Q: What is the starting design, and how does it sit on its target?

A: It is a nanobody against a bacterial polymerase nucleotidyl transferase domain-containing protein. All structures and binding outcomes here are computational estimates, and none has been measured.

Target: MIVKLNIDKNKLDKFCKENNIKKLSFFGSILTDKFTDASDIDILVEFKKDHKPGFLGMAKMERELSEFLNIKIDLKTIEELSQHIRESIVQEAEVKYG

Starting nanobody: QVQLVESGGGLVRTGGSLRLSCAASGSSERIRRFKWYRQAPGLQREWIATIISANFSMYASSVEGRFTGSRENEETVYLYLNNLEPEDTAVYYCEVITARTGRSYWGQGTQVTVSS

Here is the predicted structure of the unmutated complex.
Amino acid sequence: MIVKLNIDKNKLDKFCKENNIKKLSFFGSILTDKFTDASDIDILVEFKKDHKPGFLGMAKMERELSEFLNIKIDLKTIEELSQHIRESIVQEAEVKYG
Amino acid sequence: QVQLVESGGGLVRTGGSLRLSCAASGSSERIRRFKWYRQAPGLQREWIATIISANFSMYASSVEGRFTGSRENEETVYLYLNNLEPEDTAVYYCEVITARTGRSYWGQGTQVTVSS
């Protein structure tokens, strides 16, 4: 089963521009038949060169994105992904910005 | 007790469009999600859409691009059915999930019939 995501493009584009995001993608269970009402939504972000936020900045973006989408978000960078699954996740991720 | 009123079903020709609605009332708490399902004769009930917020929704691939949900307000959602085909003929059901308690409530369904 394939789940198709629809997100307000104008608001997402604004969020990404304001936060110096180069690319934003969905990955994990949201793209599979294993997604449930209790699941968090995994989002992968890449930042513009030299614009990486610190830990608190990431936490702030995660909260804002969770409020915008009205669901719990788990925001990750490529570096936070396990080395064993990193290539697979990036290849399979559904890009929504960038 | 949450009560659901589904409406908008009917008979339409192939290629036609319908707007289904699901209105929840009587809830003492916010509605967390609205979900749409359909059940064709002799088949299992099939999930087709989840309306999370005005900004975010999810669709089964079988209806992607043709069906669009919108959340009118905290208690009402619409499902726009476009470019309908005979295989879309089914009873369409709305389910709501309450925010604090996580309880599930169902409507009685609305019939959609697509003629060739």
């Amino acid at each position: 089963m394939i789940v198709k995501l629809n997100i307000d493009k104008n608001k997402l584009d604004k969020f990404c521009k304001e936060n110096n995001i180069k690319k934003l993608s969905f990955f994990g269970s949201i793209l599979t038949d294993k997604f449930t009402d209790a699941s968090d939504i995994d989002i992968l972000v890449e930042f513009k060169k030299d614009h990486k936020p610190g830990f608190l900045g990431m936490a702030k973006m995660e909260r804002e994105l969770s409020e915008f989408l009205n669901i719990k978000i788990d925001l990750k960078t490529i570096e936070e992904l396990s080395q064993h699954i990193r290539e697979s996740i990036v290849q399979e991720a559904e890009v929504k910005y960038g | 007790q949450v009560q659901l009123v589904e409406s908008g079903g009917g008979l339409v020709r192939t290629g036609g469009s319908l707007r289904l609605s699901c209105a929840a009332s009587g809830s003492s708490e916010r509605i967390r999600r609205f979900k749409w399902y359909r059940q064709a004769p002799g088949l299992q009930r099939e999930w087709i859409a989840t309306i999370i917020s005005a900004n975010f929704s999810m669709y089964a691939s079988s209806v992607e691009g043709r069906f669009t949900g919108s959340r009118e307000n905290e208690e009402t959602v619409y499902l726009y059915l476009n470019n309908l085909e005979p295989e879309d003929t089914a009873v369409y059901y709305c389910e709501v999930i309450t925010a604090r308690t996580g309880r599930s409530y169902w409507g009685q369904g609305t019939q959609v019939t697509v003629s060739s």

Numbering is sequential along each chain, not by an antibody scheme. The binder's CDR2 runs alongside the target's N-terminal strand, with residues 55, 57, 59 and 61 pairing backbone to backbone with target Asp8, Asn6, Lys4 and Ile2. Binder Phe56 and Met58 lie against hydrophobic side chains, while Arg33 and Lys35 of CDR1 form salt bridges with target Asp37.

Q: What does arginine in place of Ser53, in CDR2, do?

A: The serine only grazes target Phe68, Leu69 and Asn70. The modelled interaction gets weaker, and no reliable pose emerges. A long, charged side chain may be hard to accommodate there.

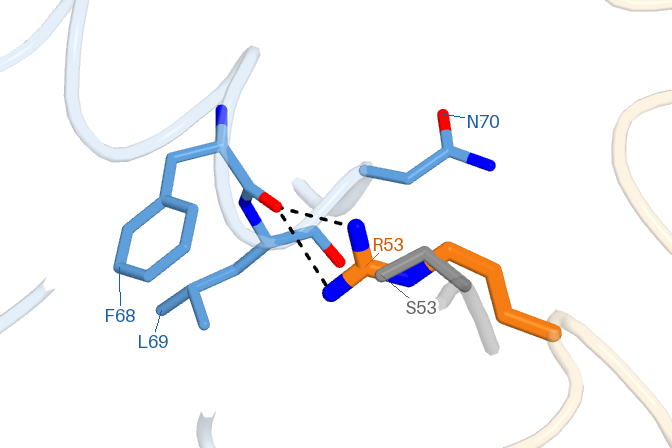
Arginine in place of Ser53 near target Phe68, Leu69 and Asn70, with the old side chain gray, the new one orange and target residues blue. These views use one predicted model apiece and draw its polar contacts as dashes; some don't hold up in repeat predictions, and the text doesn't count them.

Q: And histidine in place of Ser53, with asparagine for Phe56, alanine for Ser57 and histidine for Tyr59?

A: Phe56 nestles among target Leu5, Ile7, Phe26, Ile41, Leu69 and Ile71, while Ser57 and Tyr59 pair with the strand. This variant is predicted to destabilize the complex, leaving its placement uncertain. A polar residue in that hydrophobic pocket is a plausible cause, though no mutation is isolated.

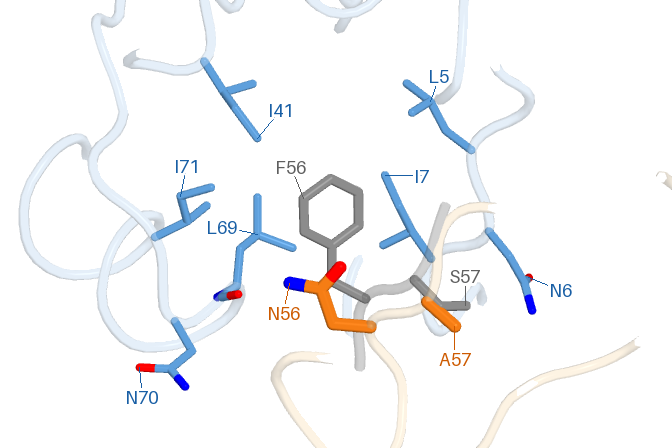
Asparagine for Phe56 and alanine for Ser57, overlaid on the parent's pose near target Leu5, Asn6 and Ile7.

Q: What about arginine in place of Tyr59 alone?

A: The tyrosine makes a backbone hydrogen bond with target Lys4 and leans on Asn6. The modelled interaction gets stronger, and this becomes the parent sequence. Arginine keeps the backbone bond and loses the Asn6 contact, so the contacts do not explain the gain.

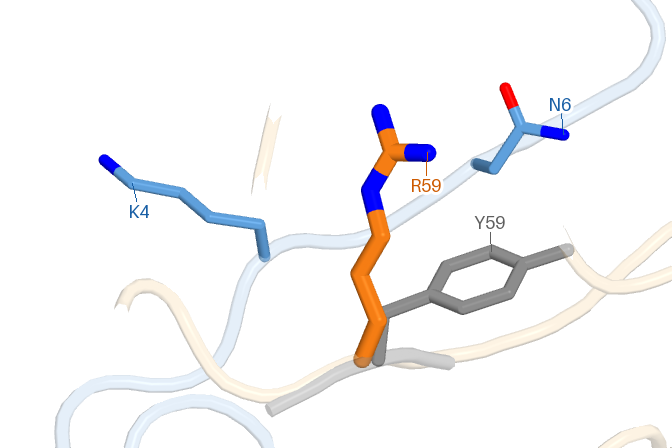
Arginine in place of Tyr59 beside target Lys4 and Asn6.

Q: How does glutamate in place of Asn55 fare?

A: This CDR2 asparagine pairs with target Asp8 and hydrogen-bonds to Lys11 and the Phe68 backbone. Predicted stability is essentially unchanged, so the parent stays. Glutamate keeps the pairing and forms a salt bridge with Lys11, perhaps just offsetting the lost hydrogen bonds.

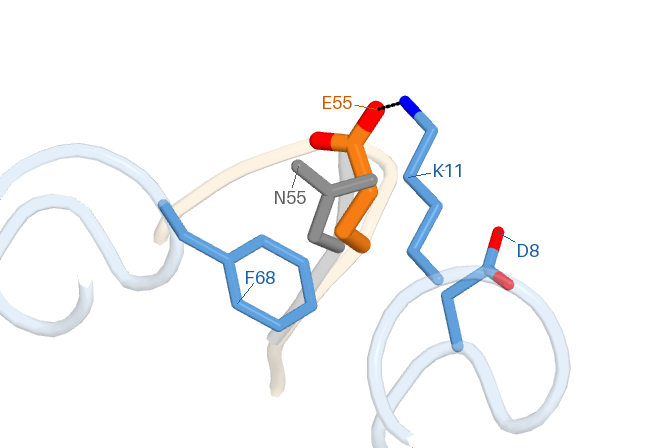
Glutamate in place of Asn55 near target Asp8, Lys11 and Phe68.

Q: Suppose glutamate goes in place of Arg33?

A: The arginine touches target Ile71 and holds Asp37 by a salt bridge and a hydrogen bond to its backbone. The modelled interaction gets much weaker, with no dependable pose. The new negative charge probably repels Asp37.

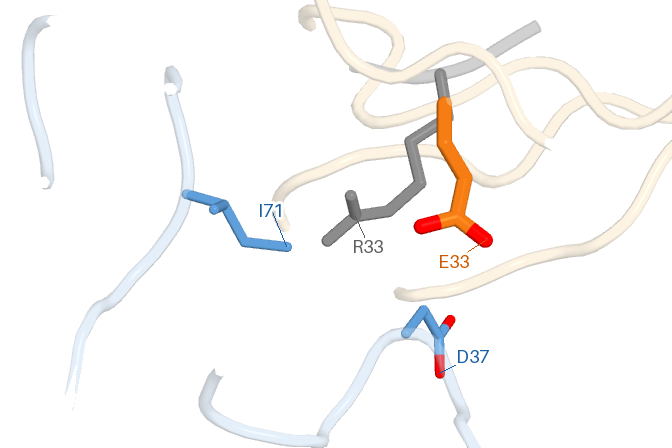
Glutamate in place of Arg33 near target Asp37 and Ile71.

Q: And glutamine in place of Ser57?

A: Ser57 pairs with target Asn6 through its backbone. The mutation is predicted to destabilize the complex greatly, and the binder finds no clear position. Glutamine has the same backbone, so its longer side chain may be the difficulty.

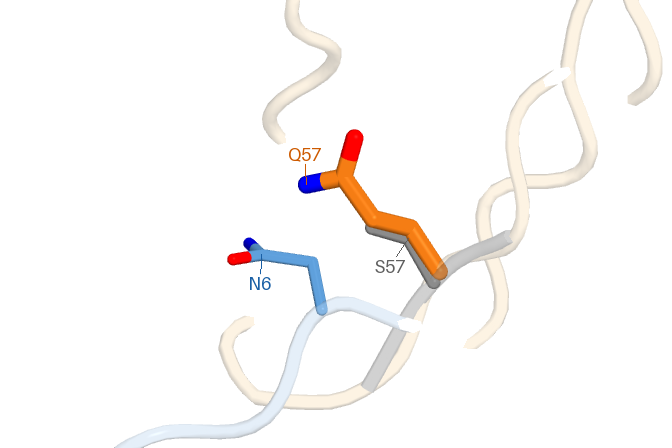
Glutamine in place of Ser57, overlaid on the parent's pose beside target Asn6.

Q: What of glycine in place of Ser53, threonine for Asn55, asparagine for Phe56 and methionine for Arg59?

A: Ser53 rests on target Asn70, Asn55 and Arg59 pair with Asp8 and Lys4, and Phe56 fills the pocket. Together these make the modelled interaction far weaker, without a trustworthy pose. Losing the aromatic ring is again a suspect, though any of the mutations could contribute.

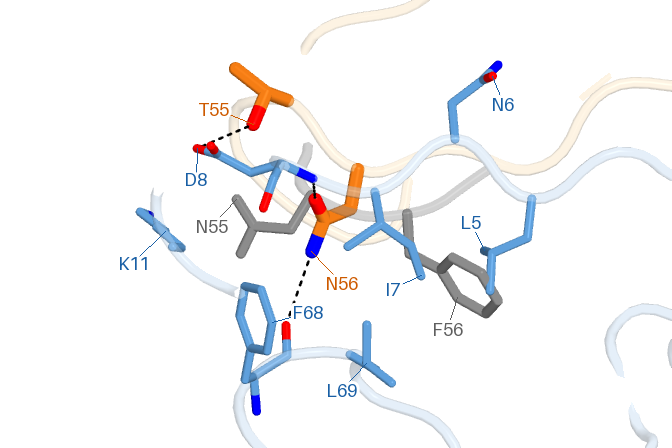
Asparagine for Phe56 and threonine for Asn55 near target Leu5, Ile7, Asp8 and Lys11.

Q: How about asparagine in place of Arg32, arginine for Asn55, tyrosine for Phe56 and isoleucine for Arg59?

A: Arg32, in CDR1, brushes target Asp37 and Asn70; the others hold the strand and pocket as before. A large destabilization is predicted, and the pose is unresolved. Tyrosine might bury a hydroxyl among hydrophobic groups, and arginine at 55 might repel target Lys11, but the effects cannot be separated.

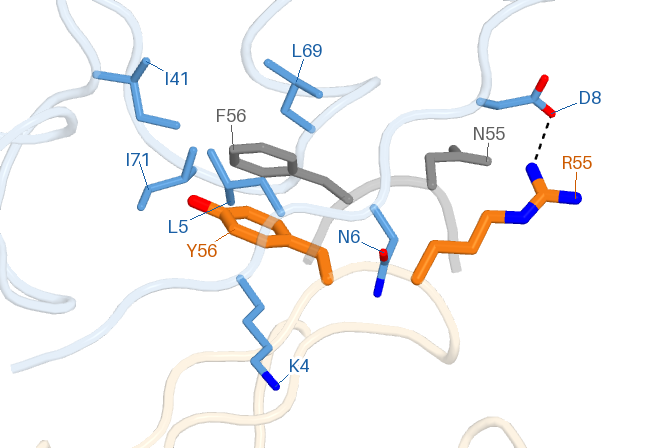
Tyrosine for Phe56 and arginine for Asn55 near target Leu5, Asp8, Ile41 and Leu69.

Q: What happens with aspartate in place of Asn55?

A: The asparagine bonds to target Asp8, Lys11 and Phe68. The modelled interaction holds about steady, and the parent is kept. Aspartate gains a salt bridge with Lys11 but sits near the like-charged Asp8, and binder Phe56 loses touch with target Leu5. These effects may cancel.

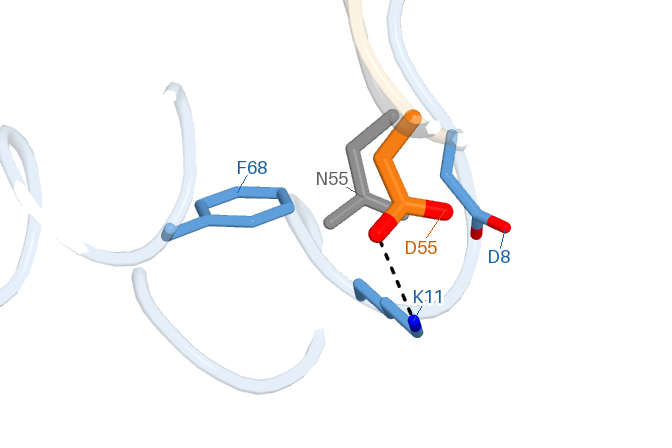
Aspartate in place of Asn55 near target Asp8, Lys11 and Phe68.

Q: And serine in place of Arg33, threonine for Ile52, tryptophan for Arg59 and threonine for Ile97?

A: Arg33 grips target Asp37, which Ile97 of CDR3 skims. Ile52 lies against target Asn70 and Ile71, and Arg59 pairs with Lys4. The modelled interaction weakens sharply, and no convincing pose remains. Giving up both a positive charge and hydrophobic surface could account for it.

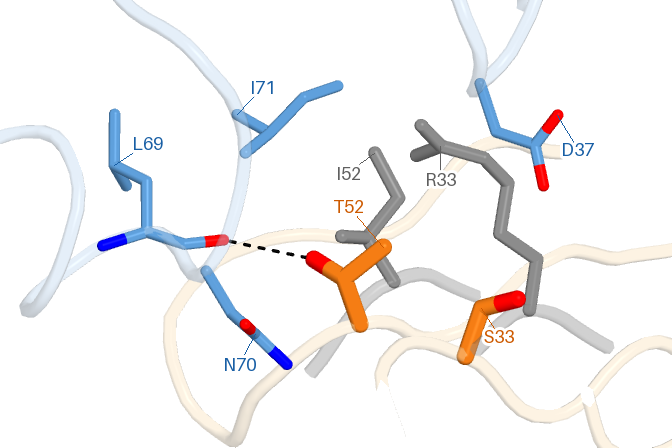
Threonine for Ile52 and serine for Arg33 near target Asp37, Asn70 and Ile71.

Q: What does phenylalanine in place of Ile52 do?

A: Besides touching target Asn70 and Ile71, this CDR2 isoleucine hydrogen-bonds to Asn70 through its backbone. The mutation is predicted to stabilize the complex greatly and joins the parent sequence. The ring keeps Ile71 and reaches target Phe35, and the backbone bond survives. Binder Arg32 gains its own backbone bond to Asn70. Better hydrophobic filling probably helps, even though binder Arg33 loses its salt bridge and Glu95 ends up near target Asp37.

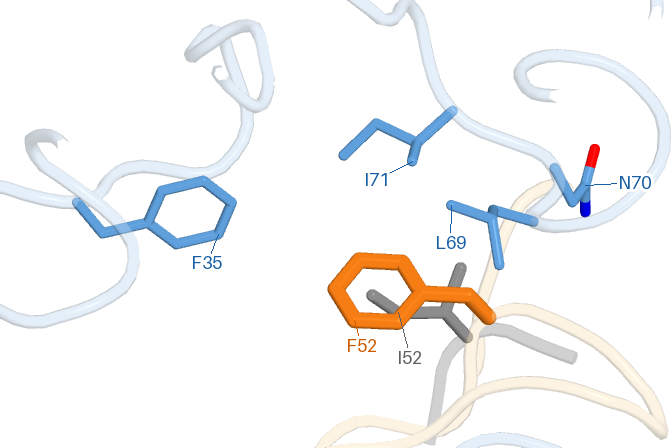
Phenylalanine in place of Ile52 near target Phe35, Asn70 and Ile71.

Q: And leucine in place of Asn55?

A: Asn55 still bonds to target Asp8, Lys11 and Phe68. Little changes in predicted stability, so asparagine stays. Leucine touches all three and keeps the Asp8 pairing, while binder Phe56 slips from target Leu5. The backbone seems to matter more here than side-chain hydrogen bonds.

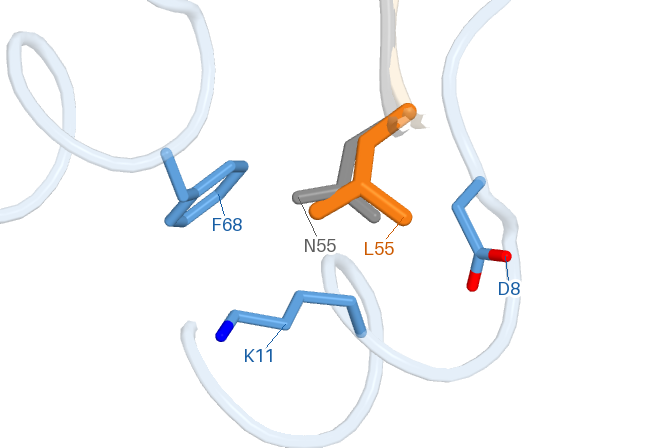
Leucine in place of Asn55 near target Asp8, Lys11 and Phe68.

Q: What about threonine in place of Ile97 by itself?

A: Ile97 makes only glancing contact with target Asp37. The modelled interaction gets weaker. Threonine is just as peripheral, and binder Arg33 even regains its salt bridge, so the contacts leave the loss unexplained.

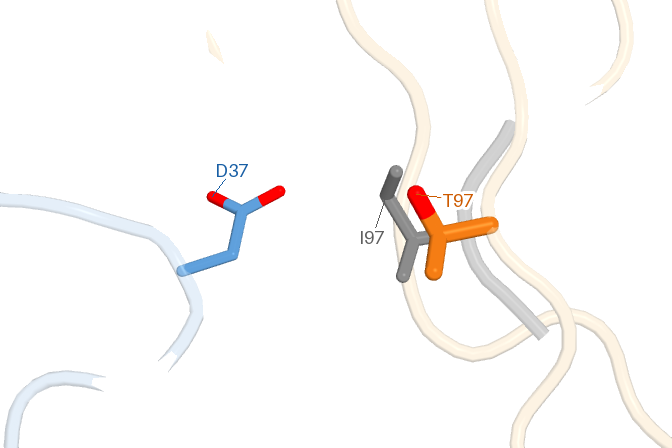
Threonine in place of Ile97 near target Asp37.

Q: And leucine in place of Gly102?

A: This CDR3 glycine has no consistent contact with the target. The complex is predicted to be about as stable as before, and the parent stands. Leucine reaches target Ala38 and binder Arg33 settles against target Asp37, apparently too little to matter.

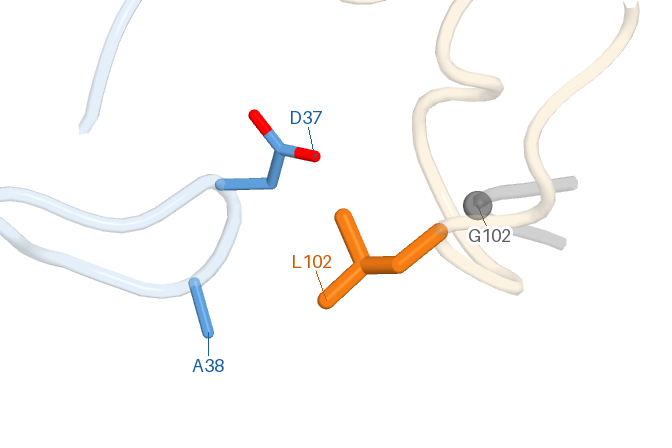
Leucine in place of Gly102 near target Asp37 and Ala38.

Q: What of serine in place of Arg30, lysine for Ser53, glutamate for Ser57 and lysine for Ile97?

A: Arg30, in CDR1, and Ile97 lightly touch target Asn70 and Asp37 respectively. Ser53 now hydrogen-bonds to the target's Phe68 backbone, and Ser57 pairs with Asn6. This variant is predicted to destabilize the complex severely and has no settled pose. Long side chains at 53 and 57 may be responsible, echoing the single mutations there.

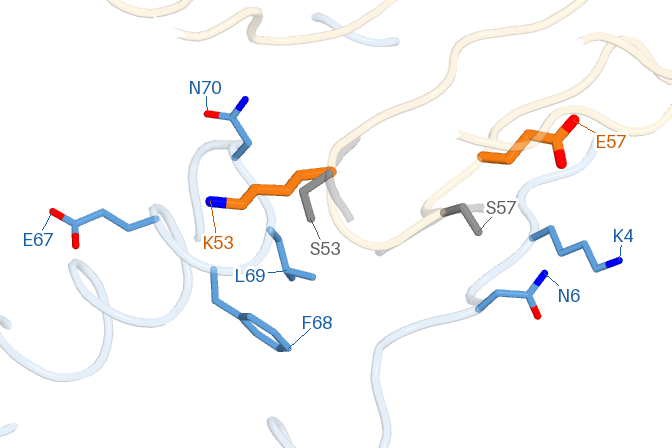
Glutamate for Ser57 and lysine for Ser53 near target Asn6, Phe68 and Asn70.

Q: And methionine in place of Arg33, leucine for Phe52, aspartate for Ser53 and glycine for Phe56?

A: Arg33 now just brushes target Asp37 and Ile71, Ser53 bonds to Phe68, and both phenylalanines cover hydrophobic surface. The modelled interaction becomes much weaker, with no credible pose. Removing both rings probably leaves that surface unfilled, though the other mutations may share the blame.

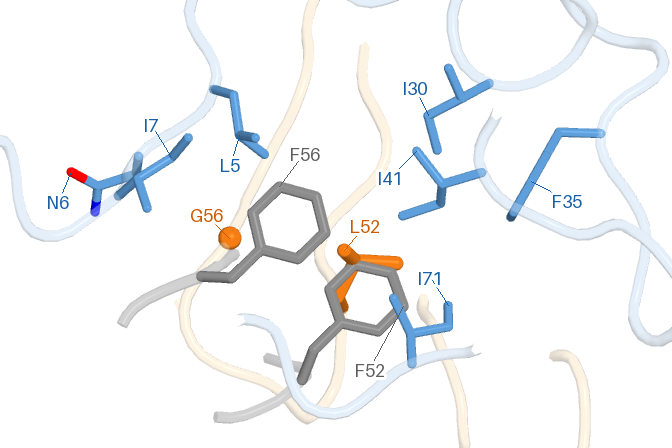
Glycine for Phe56 and leucine for Phe52 near target Leu5, Ile7, Phe35 and Ile71.

Q: How about threonine in place of Ser57, tyrosine for Arg59, glycine for Ala99 and leucine for Gly102?

A: Ser57 and Arg59 pair with target Asn6 and Lys4, while the two CDR3 residues make no lasting contact. The combination is predicted to stabilize the complex and becomes the parent sequence. Both pairings persist, Tyr59 touches Asn6 again, Leu102 rests on target Asp37 and Ala38, and Gly99 stays clear. No one mutation can be credited: leucine alone was neutral, and arginine earlier outdid tyrosine.

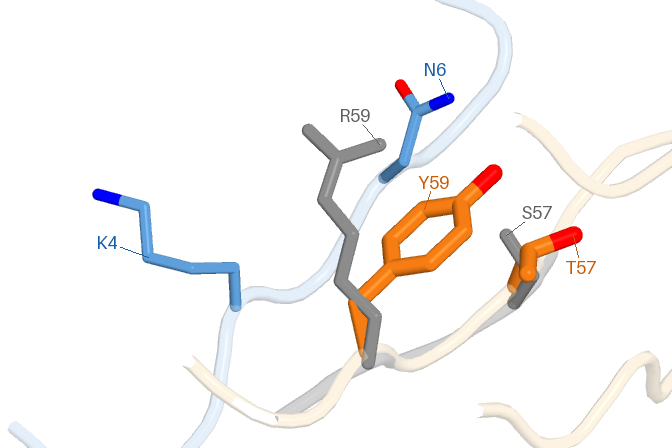
Tyrosine for Arg59 and threonine for Ser57 beside target Lys4 and Asn6.

Q: And threonine in place of Ser28?

A: This CDR1 serine has no regular target contact. The modelled interaction is about the same, so serine stays. Threonine makes no steady contact either, which probably explains the indifference.

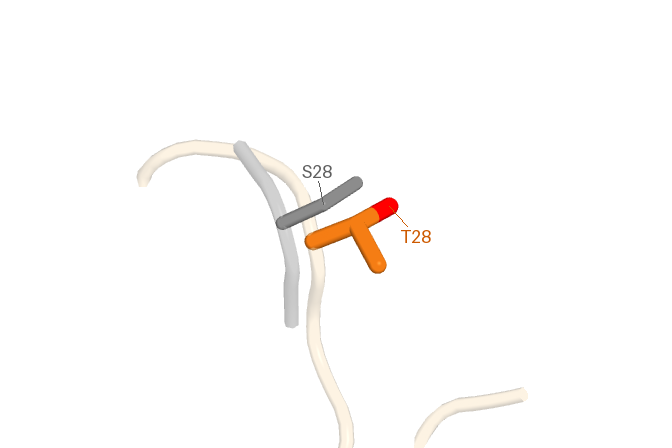
Threonine in place of Ser28, with no target residue close enough to be drawn.

Q: Which design is best overall?

A: It is the one carrying Phe52, Thr57, Gly99 and Leu102, with the original Tyr59 restored. Its interface is confidently modelled, and its predicted interaction is far stronger than at the start.

Final nanobody: QVQLVESGGGLVRTGGSLRLSCAASGSSERIRRFKWYRQAPGLQREWIATIFSANFTMYASSVEGRFTGSRENEETVYLYLNNLEPEDTAVYYCEVITGRTLRSYWGQGTQVTVSS

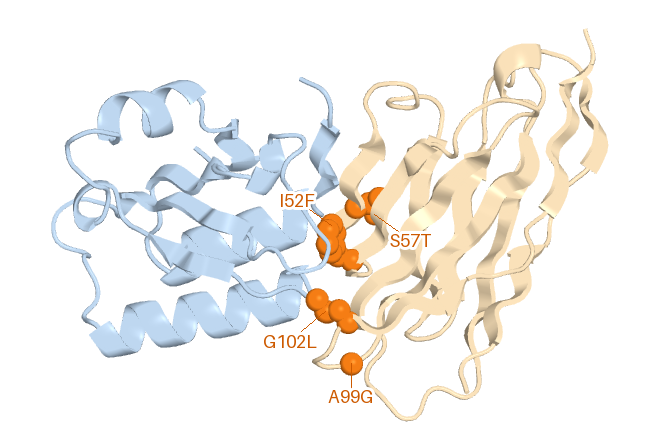
The final complex, with the target pale blue, the binder pale orange and side chains that differ from the start as orange spheres.

Q: What does this target want from a binder?

A: The predictions favor backbone pairing from binder positions 55, 57, 59 and 61 to the target's N-terminal strand, backed by hydrophobic side chains. Phe56 fills the pocket around target Leu5, Ile7 and Phe26, and Met58 covers Val3, Ile30 and Phe35. Phenylalanine at 52, against target Ile71, gives the largest predicted gain from a single mutation. Every variant replacing Phe56 fares worse, though it is never changed alone.

They also favor serine at 53, serine or threonine at 57, isoleucine at 97, and positive residues at 33 and 35 facing target Asp37. Position 55 accepts asparagine, aspartate, glutamate or leucine, and 59 takes tyrosine or arginine, depending on context. The things to avoid are a negative charge at 33, long side chains at 53 or 57 and, less certainly, small or polar replacements for the two phenylalanines.